The target is PH domain-containing protein DDB_G0287875 from Dictyostelium discoideum.

Target sequence: SKGKSGWLLRKRPGRYDKLYSVSKADKYLRLYENEDTDNDPLYELSLENSIIELKQDLHLQLTLGNSERYIFTHESESEIVSWAQELQATMN

Starting nanobody, numbered sequentially along the chain: EVQLVESGGGLVQPGGSLRLSCAASGFTFSSYEMSWVRQAPGKGLEWVATISSSGSDIDYVDSVKGRFTISRDNAKKSLYLQMNSLRAEDTAVYYCARWDLYDAFDIRGQGTLVTVSS

Predicted structure:
Amino acid sequence: SKGKSGWLLRKRPGRYDKLYSVSKADKYLRLYENEDTDNDPLYELSLENSIIELKQDLHLQLTLGNSERYIFTHESESEIVSWAQELQATMN
Amino acid sequence: EVQLVESGGGLVQPGGSLRLSCAASGFTFSSYEMSWVRQAPGKGLEWVATISSSGSDIDYVDSVKGRFTISRDNAKKSLYLQMNSLRAEDTAVYYCARWDLYDAFDIRGQGTLVTVSS
Repeated sequence: SKGKSGWLLRKRPGRYDKLYSVSKADKYLRLYENEDTDNDPLYELSLENSIIELKQDLHLQLTLGNSERYIFTHESESEIVSWAQELQATMN
Repeated sequence: EVQLVESGGGLVQPGGSLRLSCAASGFTFSSYEMSWVRQAPGKGLEWVATISSSGSDIDYVDSVKGRFTISRDNAKKSLYLQMNSLRAEDTAVYYCARWDLYDAFDIRGQGTLVTVSS
């Protein structure tokens, strides 16, 4: 995988948080407050031993090796599908 | 089968405190975000607080911020709500709920009644 970056919506109870998301070959998904990735990410999620599932209504569920779940979506169907493919490829 | 059993409710004066507990069984508790929701007499369900599976992400409805504290013990499969500075408007049946993708809260216990009254 060559990596991917872009905005994702993270689903929380009663809201969505907009996070600038970056995947690289190091098998981490980093989530930033904005596009200034020189700042520290809000989250560094190890993709090692993770499970990726594309759920109903095109919500992407990432289950980490420590069992924590993150749920993402995007207003573009093709973009969320592309993210699912990228993260799966990164973990292979 | 999934079970959630709430306890700790009761009658308390305004300004008082209560601690609610929820015992979970029948699913991998440590894998799920958990929430407290409440239903005041004659009203719909109101989301109160949510805690992530690891406990690292916590959120509250504005009306309880600074007064309520959600916590969990994954080893004991238990969820808690410490309620301080209680007000009459906190009177409700409180439910422990496994958070669903769509905020449906269909998986919840039978609730525990909290009454805040002089």

All structures and binding effects here are computed predictions, not measurements.

The first variant is Y102N in CDR3. The starting nanobody has no reliable placement on the target, so Y102 has no assignable contacts. The modelled interface stays just as poor, and with the smaller amide failing to settle a pose, the start remains the incumbent.

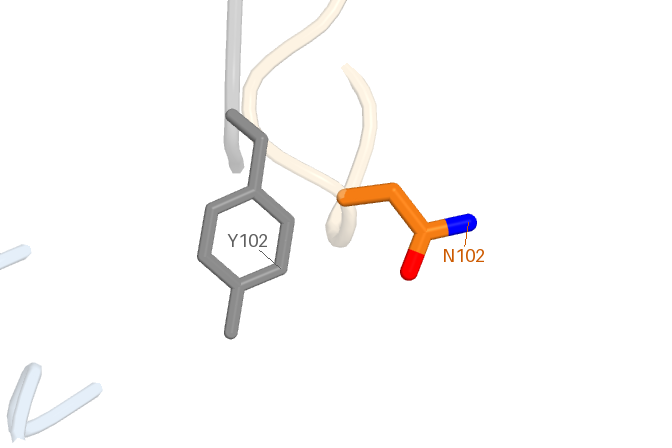
Y102N, with the old binder laid onto the new pose, the old side chain gray and the new orange; target residues are blue in close-ups, but none is near enough here. Dashes in these pictures mark polar contacts in a single prediction; the text goes by what most predictions agree on, which may be fewer bonds.

Y102W/A104S/I107Y changes three CDR3 residues, none with a known partner. The prediction is equally weak. Added aromatic surface and hydroxyls still yield no dependable pose, and the set is dropped.

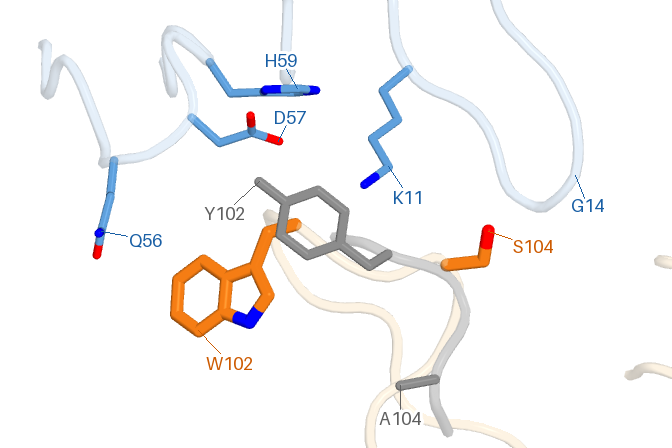
Y102W and A104S with target K11, G14, Q56, D57 and H59.

D100E lengthens an acidic CDR3 side chain, also without defined contacts. Predicted affinity is essentially unchanged. The extra reach leaves the placement uncertain, so D100 stays.

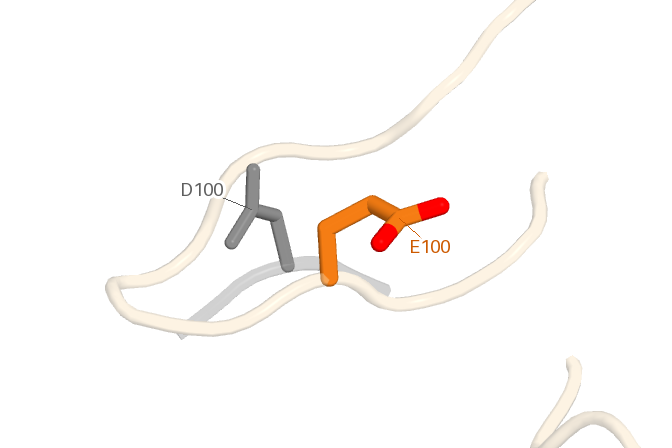
D100E, with no target residue close enough to draw.

D100P/I107Y removes that charge and retries tyrosine at 107 on the same unplaced loop. The modelled interface is no better. Proline restricts the backbone, but no convincing pose emerges, and the start is retained.

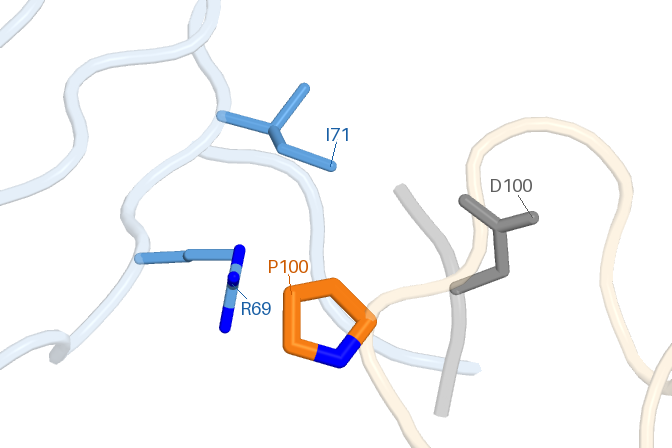
D100P with target R69 and I71, the old binder laid onto the new pose.

L101Y/Y102D replaces two adjacent CDR3 residues, again without assignable partners. The modelled interface improves, making this the incumbent. Binder Y101 lies against target R69 and I71 and forms a backbone hydrogen bond to target K11, which binder D102 only grazes. The tyrosine ring plausibly covers the isoleucine and the arginine's hydrocarbon stem better than leucine can, though this variant alone cannot separate the two substitutions.

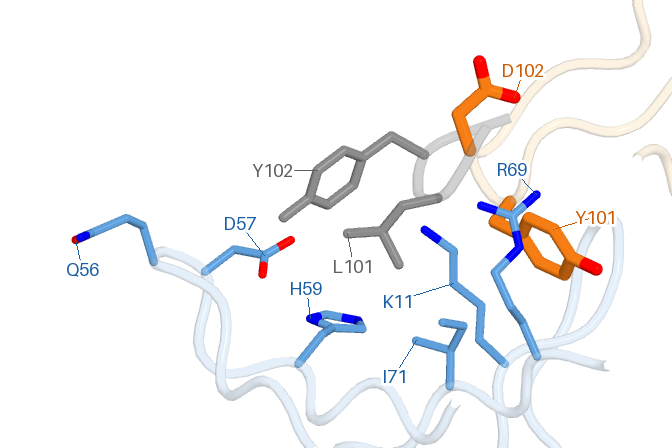
L101Y/Y102D with target K11, D57, H59, R69 and I71.

In CDR2, T50V/S52R alters a threonine resting on target P13 and a serine hydrogen-bonded to target E68. Predicted affinity falls, and the pair is discarded. The nanobody no longer has a trustworthy pose. Arginine complements glutamate in charge but may be too long for this spot, or the lost threonine hydroxyl may matter.

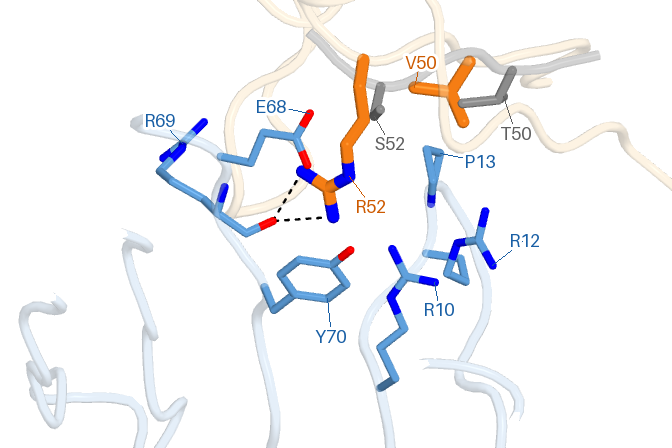
T50V/S52R with target R10, R12, P13, E68, R69 and Y70.

D102Y restores the original tyrosine where the aspartate brushes target K11. Predicted affinity holds about level, so the incumbent keeps D102. Y102 packs against target D57, while binder Y101 loses its backbone bond to target K11. Since this variant differs from the start only by L101Y, that substitution appears sufficient for the earlier gain.

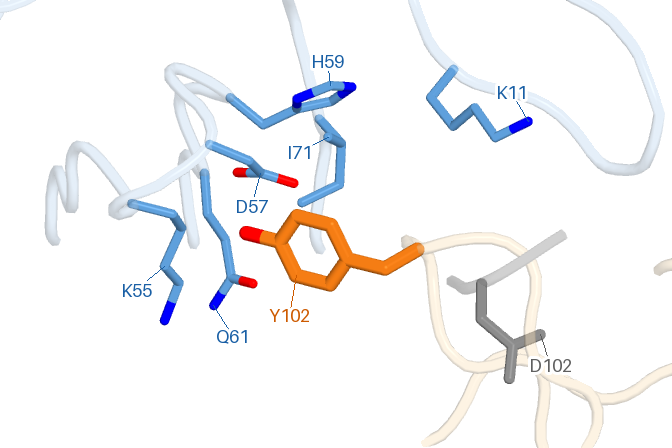
D102Y with target K11, K55, D57, H59, Q61 and I71.

D100G/Y101L/D102Y replaces D100, which has no persistent contact, and reverts both Y101, which touches target K11, R69 and I71, and the peripheral D102. The modelled interface deteriorates, and the incumbent stands. No reliable pose remains. Loss of the Y101 ring is the likely cause, as every variant with L101 lacks a settled placement, although glycine may also loosen the loop.

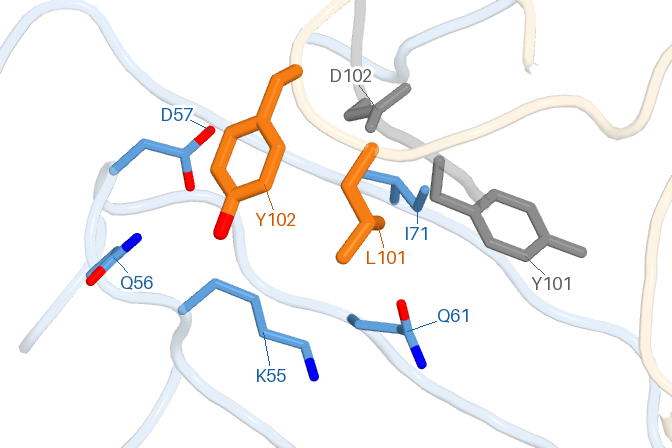
Y101L and D102Y with target K55, Q56, D57, Q61 and I71, the old binder laid onto the new pose.

E1A/W47F/A49S/V93T changes four framework residues, of which only W47 reaches the target, skimming R15. The set is predicted to stabilize the complex and is carried forward. F47 now sits against target P13, while the other three have no lasting contact. Elsewhere, binder E33 gains packing on target P13, binder D59 on target R15, and binder D57 forms a backbone hydrogen bond to target R12. The bonds from binder S52 to target E68 and from binder Y101 to target K11 disappear. The smaller ring may let the nanobody settle around the proline, but none of the four substitutions is tested alone.

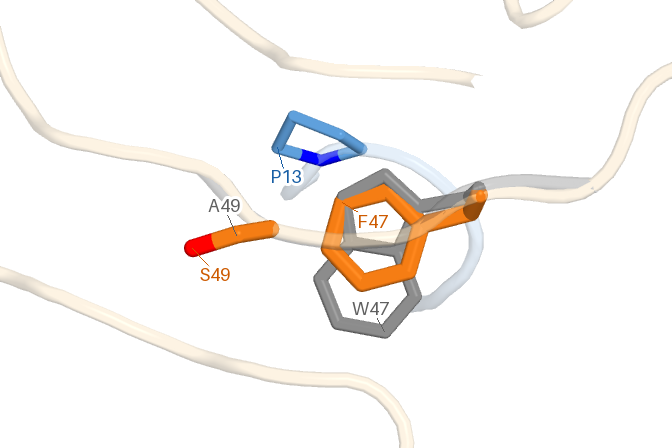
W47F and A49S with target P13, the old binder laid onto the new pose.

S31D puts an acid in CDR1, where serine lightly touches target S67 and R69. Predicted affinity rises, and D31 joins the incumbent. Its contacts with those two residues remain marginal, but binder S52 regains its hydrogen bond to target E68. Longer-range attraction to target R69 is a reasonable guess, although no salt bridge appears.

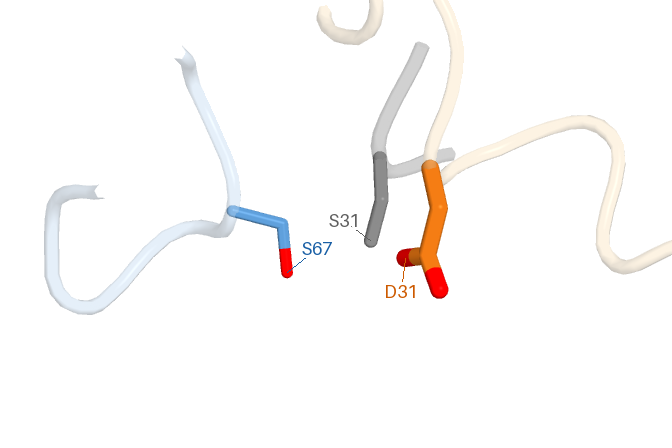
S31D with target S67.

D31S/L45R/D102Y removes that acid beside target S67 and R69, and changes framework L45 and CDR3 D102, neither of which now holds a target contact. The modelled interface deteriorates sharply, so none is kept. S31 makes a backbone hydrogen bond to target R69, Y102 grazes target K55, and R45 finds no partner. Despite some new packing by binder E33 and S53, the hold on target E68 erodes: binder S52 loses its hydrogen bond, S54 loses its backbone bond and packing, and binder D57 brings its negative charge close to that glutamate. All three substitutions make the binder more positive, which may suit this basic site poorly, but their shares of the loss are unresolved.

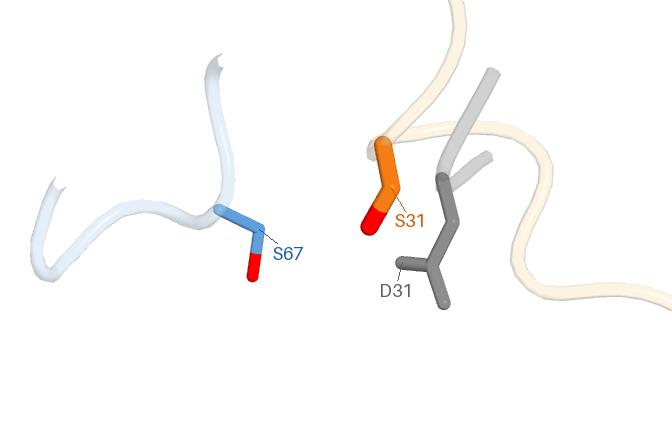
D31S with target S67.

S54K replaces a CDR2 serine that packs against target E68 and hydrogen-bonds to it through both backbone and side chain. It is predicted to destabilize the complex, and S54 stays. Lysine keeps the packing and backbone bond but loses the side-chain bond without forming a salt bridge. Binder G55 and S56 gain bonds to target E68, yet binder F47, D59 and W99 lose packing on target P13, R15 and I71, respectively. Accommodating the long side chain may shift the nanobody at the expense of the wider interface.

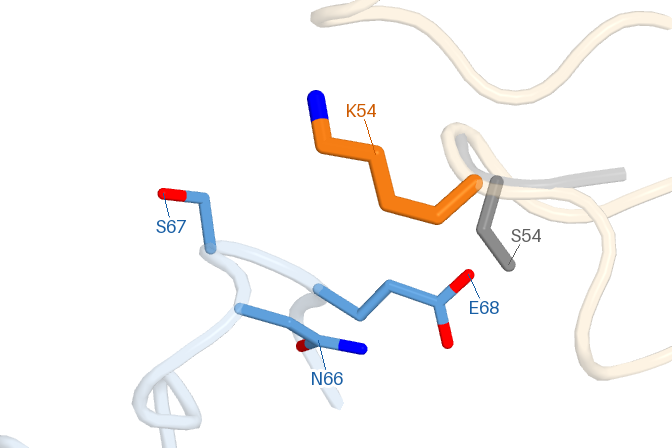
S54K with target N66, S67 and E68.

V5Q/S35G changes a framework valine with no stable contact and a CDR1 serine that just reaches target P13. Predicted affinity falls, leaving the incumbent in place. Neither new residue engages the target. Binder D31, T50 and S56 gain hydrogen bonds to target R69, R12 and E68, respectively, but binder E33, F47 and T50 all lose their packing on target P13. S35 may support the pocket around that proline, though its effect is not separated from V5Q.

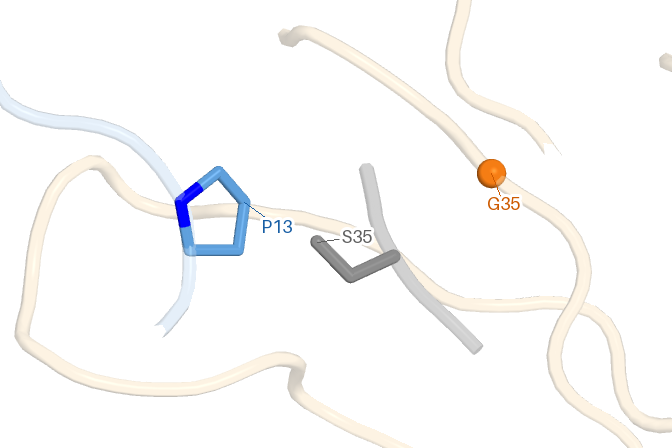
S35G with target P13.

S56Y enlarges a CDR2 serine in glancing contact with target E68. Predicted affinity barely moves, and the substitution is not adopted. Binder F47 picks up packing on target G14, but the tyrosine has no consistent partner, which probably explains why it is tolerated without helping.

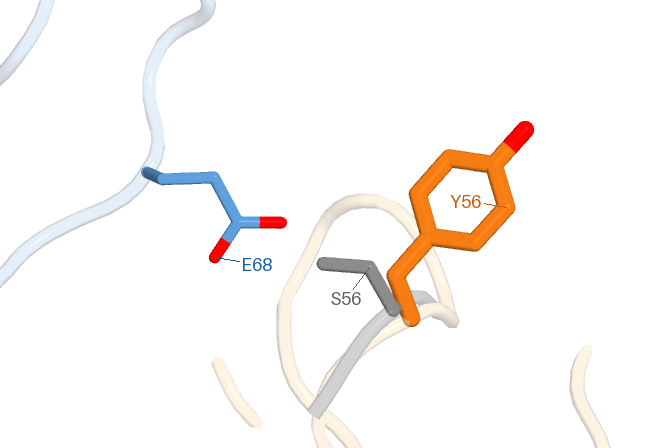
S56Y with target E68.

The best design overall is E1A/S31D/W47F/A49S/V93T/L101Y/Y102D. Its modelled interface is far better than the start's, though only moderately confident.

Final sequence: AVQLVESGGGLVQPGGSLRLSCAASGFTFSDYEMSWVRQAPGKGLEFVSTISSSGSDIDYVDSVKGRFTISRDNAKKSLYLQMNSLRAEDTATYYCARWDYDDAFDIRGQGTLVTVSS

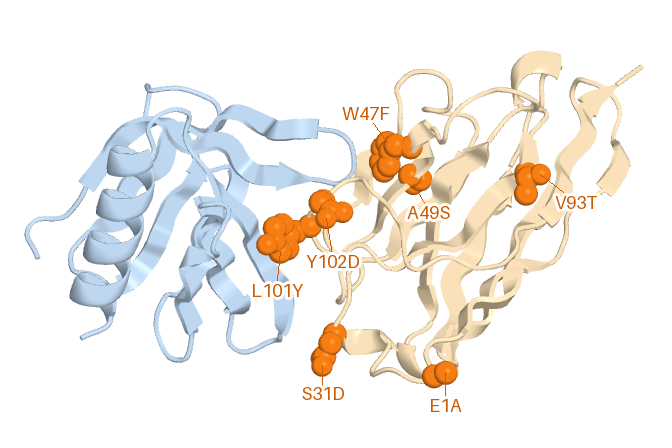
The final complex, with the target pale blue, the binder pale orange and side chains that differ from the start as orange spheres.

The predictions favor a binder that encloses the target's loop residue P13, here with E33, F47, T50, W99 and F105. They also favor aromatics against the neighboring strands: binder Y32 on target R69, W99 on target K11, R12 and I71, and especially tyrosine at 101. In the final model, Y101 packs against target K55, D57, H59 and I71 and hydrogen-bonds to that aspartate.

The target's basic residues are matched by acids, with salt bridges from binder E33 to target R12, binder D57 to target R10 and R12, binder D59 to target R15, and binder D103 to target K11. Aspartate at binder position 31 adds a predicted benefit. Target E68 is best served by the small hydroxyl side chains of binder S52 and S54, while positions 56 and 102 accept tyrosine with little effect.

The predictions argue against leucine at 101, long basic side chains at 52 or 54, combinations that add positive charge, and changes that give up packing around target P13, even in exchange for new hydrogen bonds.